Mutating a helical minibinder against the glycerol operon regulatory protein

An aspartate stands out on one helix of the glycerol operon regulatory protein from Actinomycetes: a negative charge among phenylalanine, leucine and alanine side chains, in a site ringed by arginines. This surface was the target for a 65-residue minibinder with two helices. The structures here were computed rather than measured, and every statement about binding is a prediction drawn from a modelled interface.

Target sequence: MAGNSTAAGRSVTARALDLLGAFDAAHPQATLTELARRSGLPPATVHRLAGDLVAWGALDRDDDGRYRIGLRLWRTGLLAPVSDRLRETALPFMQDLYEATRENIHLAVLDGDRALYVEKLSGHRSVPVLSRVGAHLPLHATGVGKALLAWADEDFRRAYCDGPLSRQTRHTITERGRLLRELRTAVERGYASTSEEMSLGSCSVAVPVSTGSGPPAAALGIVVRTVRADLSRLVPALRTGAEGLGRRLAATED

Starting binder: MSEEDRREFERIKRRLERRVERMWEAYRRVSDDPEADKEIYLRFLEAVTALLRVRFEERERERRR

Backbone model:
Amino acid sequence: MAGNSTAAGRSVTARALDLLGAFDAAHPQATLTELARRSGLPPATVHRLAGDLVAWGALDRDDDGRYRIGLRLWRTGLLAPVSDRLRETALPFMQDLYEATRENIHLAVLDGDRALYVEKLSGHRSVPVLSRVGAHLPLHATGVGKALLAWADEDFRRAYCDGPLSRQTRHTITERGRLLRELRTAVERGYASTSEEMSLGSCSVAVPVSTGSGPPAAALGIVVRTVRADLSRLVPALRTGAEGLGRRLAATED
Amino acid sequence: MSEEDRREFERIKRRLERRVERMWEAYRRVSDDPEADKEIYLRFLEAVTALLRVRFEERERERRR
């Protein structure tokens, strides 16, 4: 009894793709029941579609019956060119920052109303963070997110701040006026920062990566433990790196 | 940039790399004292900033070639 409750006009293919959308950085695995809940599809439908996705290699099912993204889908996704140039161009700058600072170095782009993390360098000794490559995190609660938001077009920034501002910790800015002031301050001083706003125990600074006029192509950030001192001392180096990266990206766009 | 200039630049870079390592090790040894941690961490950040400036200048010179 598959598919007796379908979204109006959605194909089998569209529903299978919706099932893949049930996975994210916070939920990299799922049981059949969790997939049904996350996708909004009936369990019988999910069972059949997940089976097809496993057969193709888009999903993998372990001995405990949990599903995760499969190796064939991973390999196929690596062919996407969208972030290859950005990541390849940025990596030397990020490596310099990581080797010198020993801290988490993040590179993110704007994707809809989220920060999409396209590269991260960290070690065992770095402060634990929720970000990973491919993660979507809130713009208002992350350093790179605030940098993307603060230097975005005014209409976009206003629309974001008018919408719901999810609370991640007791320190997250969730009020429109406070967020707008924070973003204005970021532009005035040339960098964005967070203090325990995405997770307790961590702070960050971030700067935009600009290739010309208009919104930034990316944001580059450093995340450290809260107990470490004034992060603003890292900002000149971070901005120099971001400026160099921006010039390299602008050259390759031609 | 002449070969002599390139060698001098590399010597400066390696000296700054060693300074960053020394200050990192000093920072690791005093993690229990908040005031000492702050002073040593700031000196570490000074070394980091100097090294990064040299590293990014090197990359800019490579871009212009």
């Amino acid at each position: 009894m598959a598919g007796n409750s379908t979204a109006a006009g959605r194909s089998v293919t569209a529903r299978a793709l919706d099932l893949l959308g049930a996975f994210d950085a916070a939920h990299p695995q799922a049981t059949l029941t969790e997939l049904a809940r996350r996708s909004g599809l009936p369990p019988a439908t999910v069972h059949r579609l997940a089976g097809d996705l496993v057969a193709w290699g888009a999903l993998d099912r372990d001995d405990d019956g949990r599903y995760r993204i499969g190796l064939r889908l991973w390999r196929t996704g690596l062919l996407a060119p969208v972030s290859d140039r950005l990541r390849e161009t940025a990596l030397p700058f990020m490596q310099d920052l990581y080797e010198a600072t020993r801290e988490n170095i993040h590179l993110a782009v704007l994707d809809g109303d989220r920060a999409l993390y396209v590269e991260k360098l960290s070690g065992h000794r770095s402060v634990p963070v929720l970000s990973r490559v491919g993660a979507h995190l809130p713009l208002h609660a992350t350093g790179v997110g605030k940098a993307l938001l603060a230097w975005a077009d005014e209409d976009f920034r206003r629309a974001y701040c008018d919408g719901p501002l999810s609370r991640q910790t007791r320190h997250t800015i969730t009020e429109r006026g406070r967020l707008l002031r924070e973003l204005r301050t970021a532009v005035e001083r040339g960098y964005a920062s967070t203090s325990e706003e995405m997770s307790l125990g961590s702070c960050s600074v971030a700067v935009p990566v600009s290739t010309g006029s208009g919104p930034p192509a990316a944001a580059l950030g450093i995340v450290v433990r809260t107990v470490r001192a004034d992060l603003s001392r890292l900002v000149p180096a971070l901005r120099t790196g971001a400026e160099g990266l921006g010039r390299r990206l602008a050259a390759t766009e031609d | 940039m002449s070969e002599e200039d390139r060698r001098e630049f590399e010597r400066i870079k390696r000296r700054l790399e060693r300074r960053v390592e020394r200050m990192w090790e000093a920072y690791r040894r005093v993690s229990d004292d908040p005031e000492a941690d702050k002073e040593i961490y700031l000196r570490f950040l000074e070394a980091v900033t100097a090294l990064l400036r040299v590293r990014f200048e090197e990359r800019e010179r490579e871009r212009r070639r």

In the starting model, the binder's second helix lay across target Asp96 and its neighbours, while the first helix reached target Arg102. Each round mutated the best design so far, called the reference, and mutations were carried forward only when the variant was predicted to beat it. All mutations were in the binder.

Round 1 tried Arg28Lys on the first helix, where the arginine only grazed target Arg125. The predicted effect on binding was essentially none. The lysine sat close to Arg125, leaving one positive charge facing another, so the chemistry had hardly changed. Arg28 stayed.

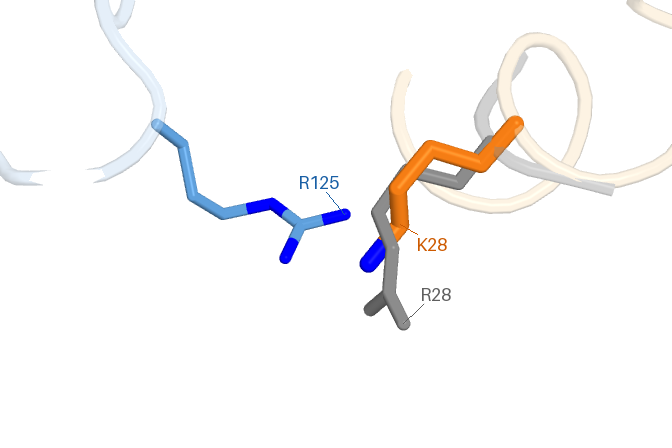
Arg28Lys beside target Arg125, with the old side chain in gray, the new one in orange and target residues in blue. Throughout, dashed lines are the polar contacts of just the one model drawn; the discussion ignores those that don't recur across predictions.

Round 2 tried Arg53Met on the second helix, replacing an arginine with no stable target contact. In the model, this variant seemed to bind far more strongly than the reference, and it took over that role. Met53 rested against target Ala237 and Thr240, a small, uncharged patch that probably suited a nonpolar side chain better than a charge needing water. Elsewhere, binder Tyr27, Leu42 and Leu45 picked up target Arg228, Asp230 and Arg233, respectively, while binder Tyr41 left target Ala229.

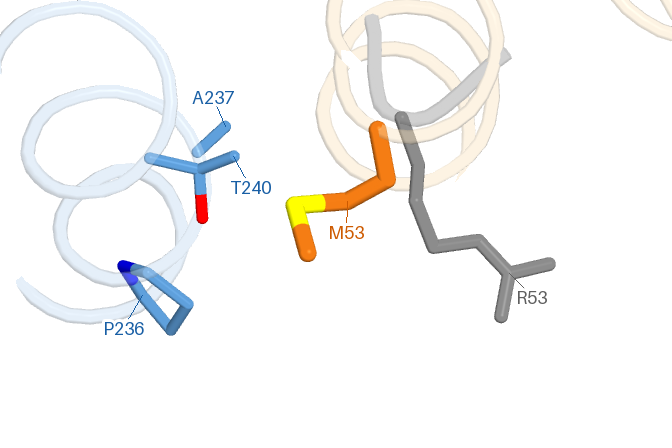
Arg53Met with target Pro236, Ala237 and Thr240.

Round 3 made Arg63Ala near the binder's C-terminus, where the arginine lay against target Arg247 and Arg248. The model returned about the same binding, and Arg63 was retained. Alanine only brushed Arg248. Relief from the like charge of Arg247 may have offset the lost packing.

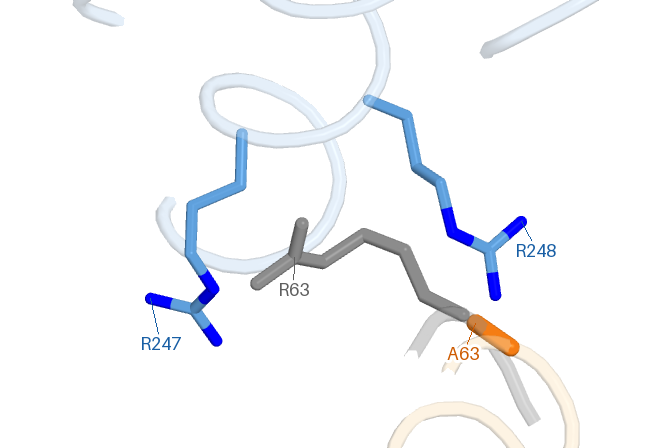
Arg63Ala with target Arg247 and Arg248.

Round 4 combined Asp32Asn + Asp37Leu + Phe56Ile. Asp32, in the binder's loop, skimmed target Arg228, and Asp37 formed a salt bridge with it. Phe56 spanned two target helices, touching Phe93, Asp96, Leu97, Thr240 and Gly241. The variant was predicted to bind far worse and was dropped. It could not be placed reliably on the target, so there were no new contacts to read. Losing the broad aromatic ring was a plausible cause, but so was losing the salt bridge.

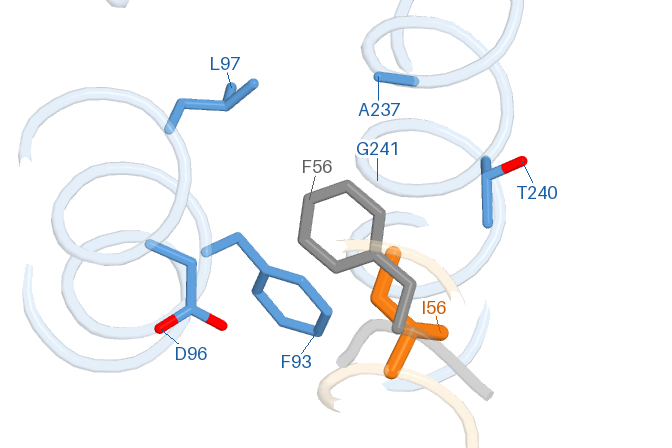
Phe56Ile with target Phe93, Asp96, Leu97, Ala237, Thr240 and Gly241.

Round 5 tested Leu52Gln + Phe56Leu. Leu52 sat a helical turn from Phe56, sharing target Asp96 and Leu97 with it and also touching target Ala100 and Ala237. Predicted affinity stood far below that of the reference, which was kept. Again no dependable binding arrangement emerged. A polar amide beside a shrunken hydrophobic side chain probably undermined the nonpolar centre of the interface, though the two effects could not be separated.

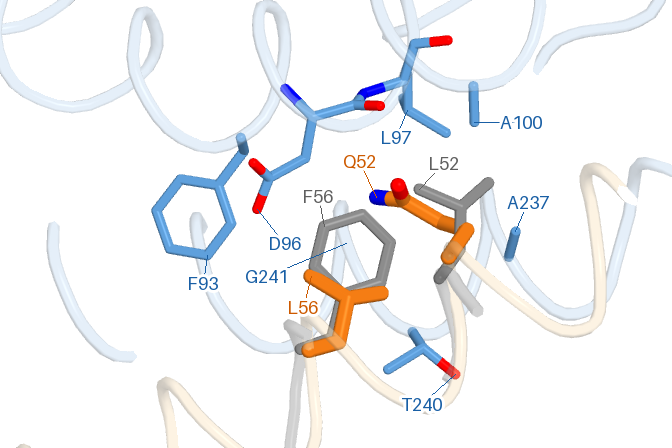
Leu52Gln + Phe56Leu with target Phe93, Asp96, Leu97, Ala100, Ala237, Thr240 and Gly241.

Round 6 tried Tyr41Ser, early in the second helix, where the tyrosine leaned on target Arg228. Predicted binding went sharply downward, so Tyr41 stayed. Serine touched target Ala229 instead, binder Tyr27 lost a hydrogen bond to Arg228, and binder Leu42 came away from target Asp230. The large ring had likely helped seat this whole end of the binder against the target loop.

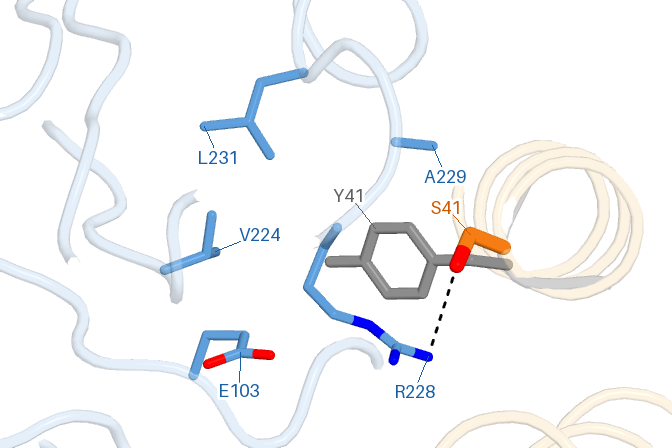
Tyr41Ser with target Glu103, Val224, Arg228, Ala229 and Leu231.

Round 7 made Arg59Ile. The arginine lay along target Pro92 and Phe93, formed a salt bridge with target Asp96 and made a backbone hydrogen bond to target Arg248. The modelled variant appeared to bind far less strongly than the reference and was set aside. Isoleucine preserved the packing and the backbone bond but could not pair with Asp96, which pointed to the missing charge as the cause. Binder Val48, Phe56 and Arg63 also lost their respective contacts with target Leu234, Asp96 and Arg247.

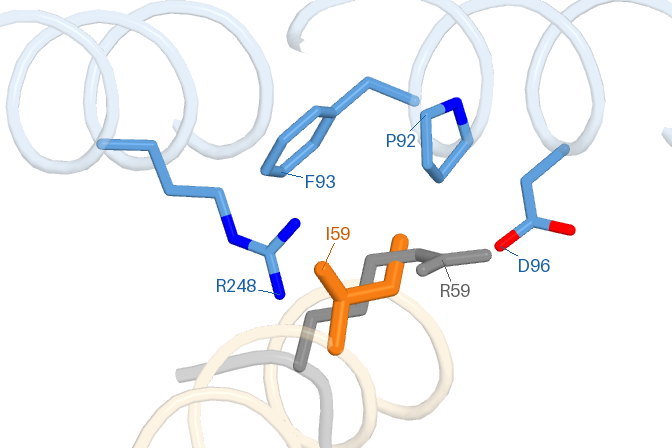
Arg59Ile with target Pro92, Phe93, Asp96 and Arg248.

Round 8 tested Asp37Tyr, at the aspartate paired with target Arg228. The calculation indicated impaired binding, and Asp37 was kept. Tyrosine made only glancing contact with target Val227 and Arg228, so a salt bridge had apparently been given up for very little packing.

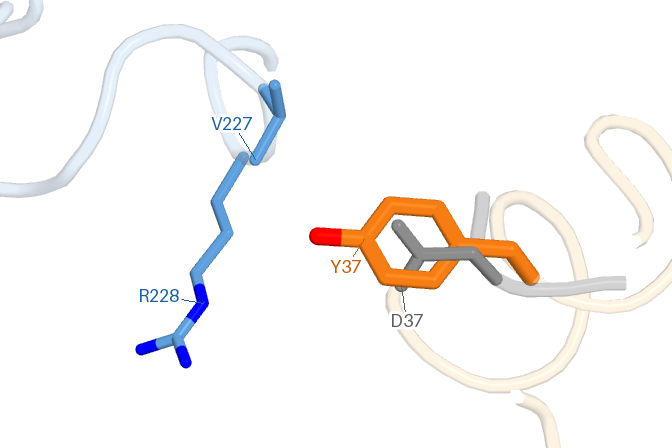
Asp37Tyr with target Val227 and Arg228.

Round 9 combined Arg28Leu + Leu45Ile + Glu46Gln. Arg28 sat near target Arg125, Leu45 rested on target Arg233 and Leu234, and Glu46 formed a salt bridge with Arg233. The variant was expected to bind worse and was not carried forward. Leu28 scarcely reached Arg125, and neutral Gln46 kept only a faint contact with Arg233. Ile45 held both of leucine's partners, but binder Val48 lost Leu234. Either the broken salt bridge or the altered packing could have been responsible.

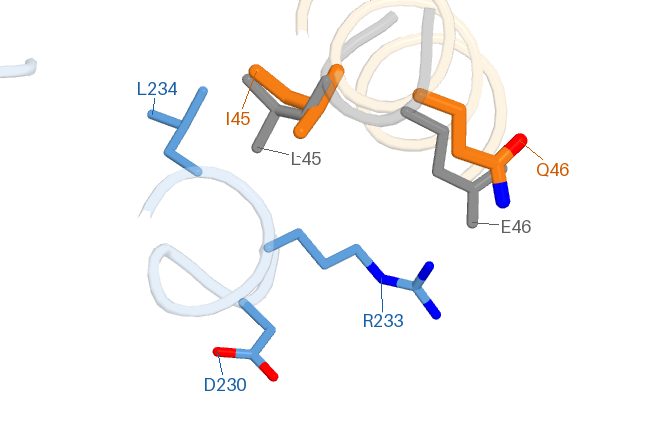
Leu45Ile + Glu46Gln with target Asp230, Arg233 and Leu234.

Round 10 tried Met53Leu, at the methionine covering target Ala237 and Thr240. Computed affinity was about level with that of the reference, so Met53 remained. Leucine touched only Thr240, yet that seemed sufficient, suggesting that nonpolar character mattered more here than exact shape.

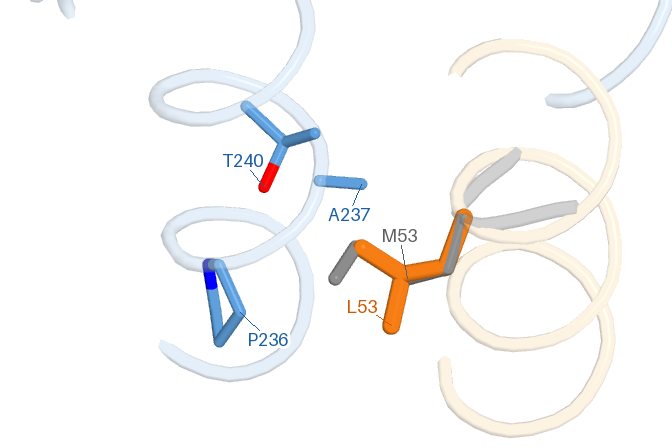
Met53Leu with target Pro236, Ala237 and Thr240.

Round 11 tested Leu45Ile alone, at the leucine lying on target Arg233 and Leu234. The direction of predicted binding was downward, and Leu45 stayed. Isoleucine kept both partners, and binder Tyr41 gained a hydrogen bond to target Glu103, but binder Val48 again lost Leu234. Isoleucine branches closer to the backbone, which may have made it fit less well between the two proteins. This mutation could thus explain the decline in round 9 without the other two.

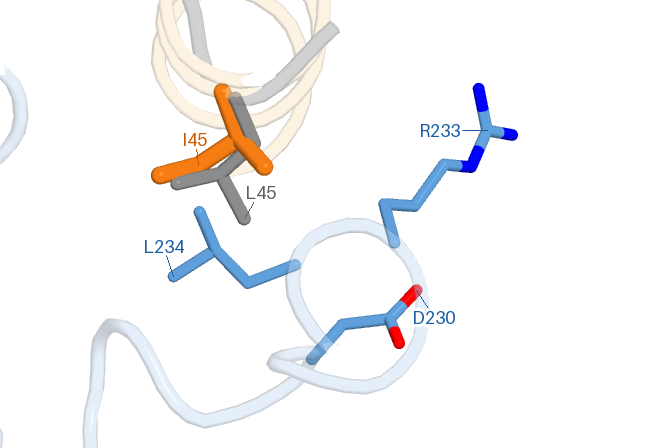
Leu45Ile with target Asp230, Arg233 and Leu234.

Round 12 combined Asp32Glu + Leu42His + Arg59Lys. On the target, Asp32 grazed Arg228, Leu42 touched Asp230 and Arg233, and Arg59 engaged Pro92, Phe93, Asp96 and Arg248. In the prediction, the variant seemed to bind about as strongly as the reference, which stood. Glu32 had no lasting contact and His42 kept only Arg233, while binder Trp24 gained target Arg125 and binder Tyr41 bonded to target Glu103. Lys59 reproduced all the arginine's contacts, including the salt bridge. Set beside Arg59Ile, this suggested that the position needed a long, positive side chain.

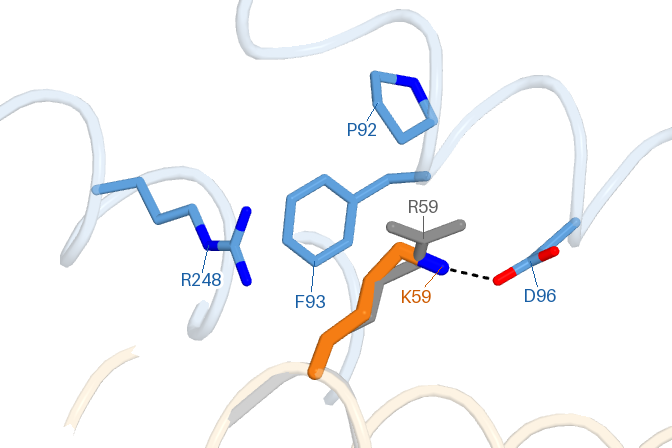
Arg59Lys with target Pro92, Phe93, Asp96 and Arg248.

Round 13 made Arg28Glu + Thr49Asn. Arg28 faced the like charge of target Arg125, and Thr49 was hydrogen-bonded to the backbone of target Arg233. The model reported essentially unaltered binding, and neither mutation was kept. Glu28 formed a salt bridge with Arg125, and Asn49 bonded to the backbone of target Ala237 instead. A peripheral salt bridge may have been worth little in competition with water, or the two changes may have cancelled.

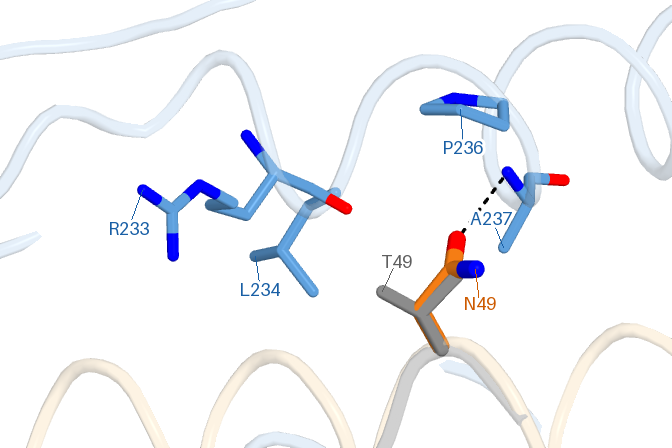
Thr49Asn with target Arg233, Leu234, Pro236 and Ala237.

Round 14 tried Val48Ala + Arg55Lys. Val48 touched target Ala100, Thr101 and Leu234, while Arg55 formed salt bridges with target Asp96 and Glu99. The variant was predicted to bind better and became the reference. Ala48 touched only Ala100, Lys55 kept Asp96 but not Glu99, and binder Tyr41 gained the hydrogen bond to target Glu103. The contacts did not readily explain the gain, since that bond had also appeared in variants that did not improve. Alanine's small size and preference for helices might have helped, but neither mutation was tested alone.

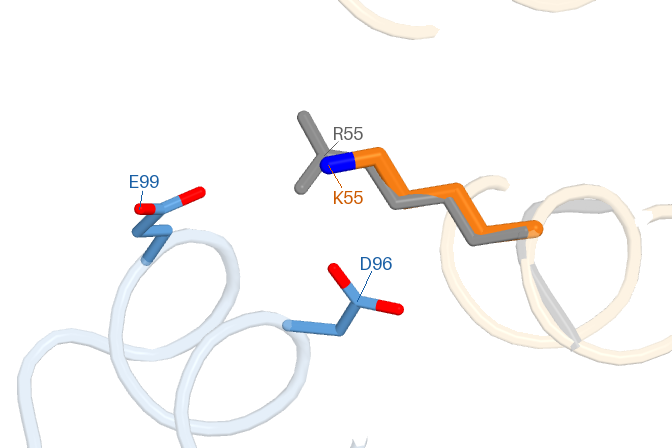
Arg55Lys with target Asp96 and Glu99.

Round 15 combined Glu46Leu + Leu52Lys + Arg59Leu. Glu46 paired with target Arg233, Leu52 nestled among target Asp96, Leu97, Ala100 and Ala237, and Arg59 paired with Asp96. Modelled affinity fell far below that of the reference, and the variant was discarded. No trustworthy complex was obtained. Removing both salt bridges and putting a charge into a mostly nonpolar patch could each have contributed.

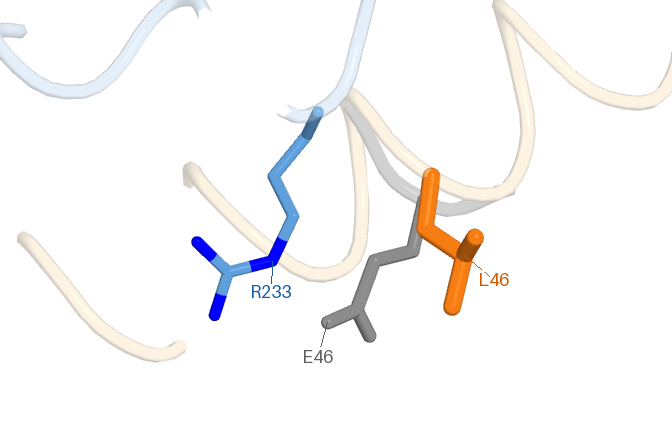
Glu46Leu beside target Arg233, with the variant laid onto the earlier design's pose.

Round 16 tested Phe44Ser, where the ring rested on target Thr101. Predicted binding moved downward, so the reference was unchanged. Serine made no persistent target contact and was probably too short to cover Thr101. Binder Val20 and Trp24 made new contacts around target Ala100 and Thr101, apparently without making up the loss.

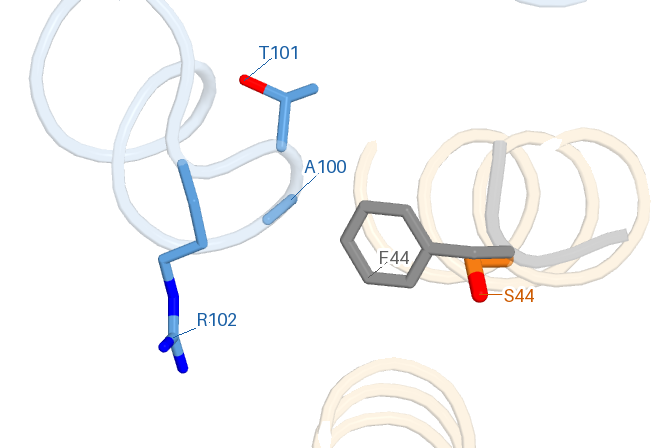
Phe44Ser with target Ala100, Thr101 and Arg102.

Round 17 made Met23Arg + Phe44His + Glu46Asp. Met23 had no regular target partner, Phe44 lay on target Thr101, and Glu46 paired with target Arg233. In the model, the variant seemed to bind more strongly than the reference, and all three mutations were kept. Arg23 also lacked a partner, Asp46 preserved the salt bridge, and His44 both covered Thr101 and hydrogen-bonded to its backbone. Binder Val20 and Leu51 gained target Ala100, and binder Ala48 gained Thr101. A ring that could also form a hydrogen bond was an attractive explanation, though histidine's share was not isolated.

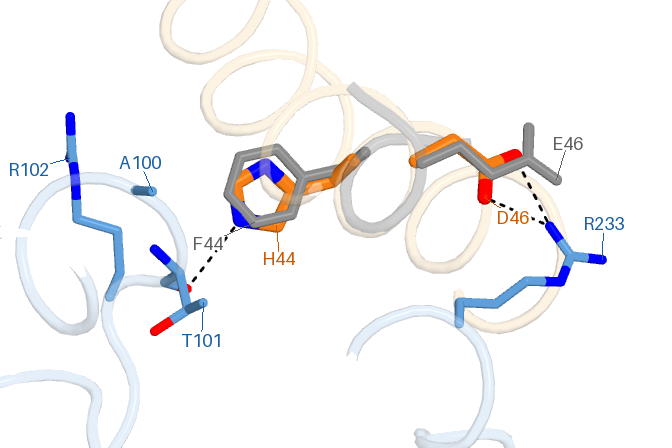
Phe44His + Glu46Asp with target Ala100, Thr101, Arg102 and Arg233.

That variant was the best overall, carrying Met23Arg + Phe44His + Glu46Asp + Val48Ala + Arg53Met + Arg55Lys. It was predicted to bind far better than the starting design, with a confidently modelled interface.

Final binder: MSEEDRREFERIKRRLERRVERRWEAYRRVSDDPEADKEIYLRHLDAATALLMVKFEERERERRR

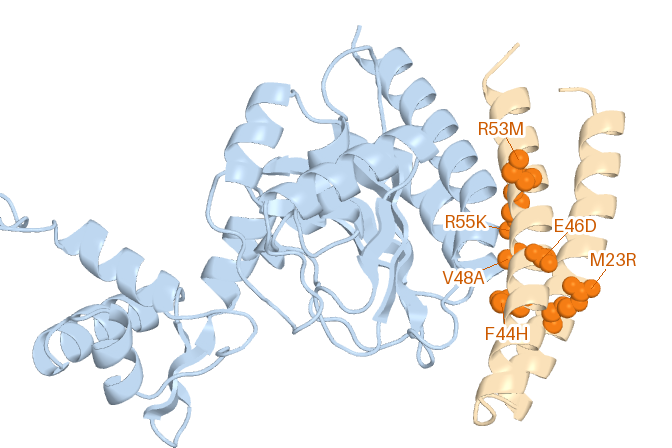
The final complex, with the target in pale blue, the binder in pale orange and the side chains that differ from the start as orange spheres.

Taken together, the predictions favored a binder whose second helix presented a nonpolar centre: Leu52 and Phe56 over the surface around target Leu97, and methionine or leucine at 53 against target Thr240. Beside that centre they favored positive side chains at binder positions 55 and 59 to meet target Asp96. Toward the other end, the best model had acidic residues at binder positions 37 and 46, which had paired with target Arg228 and Arg233, along with tyrosine at 41, leucine at 45 and a ring at 44 over target Thr101. Binder His44, Asp46, Ala48 and Lys55 were supported only as parts of combinations, while positions 28 and 63 looked tolerant.

The predictions argued against serine at binder position 41 or 44, isoleucine at 45, arginine at 53, and removing the charge at 37 or 59. Every combination that altered binder Leu52 or Phe56 was predicted to bind far worse, making those two sensible residues to leave alone.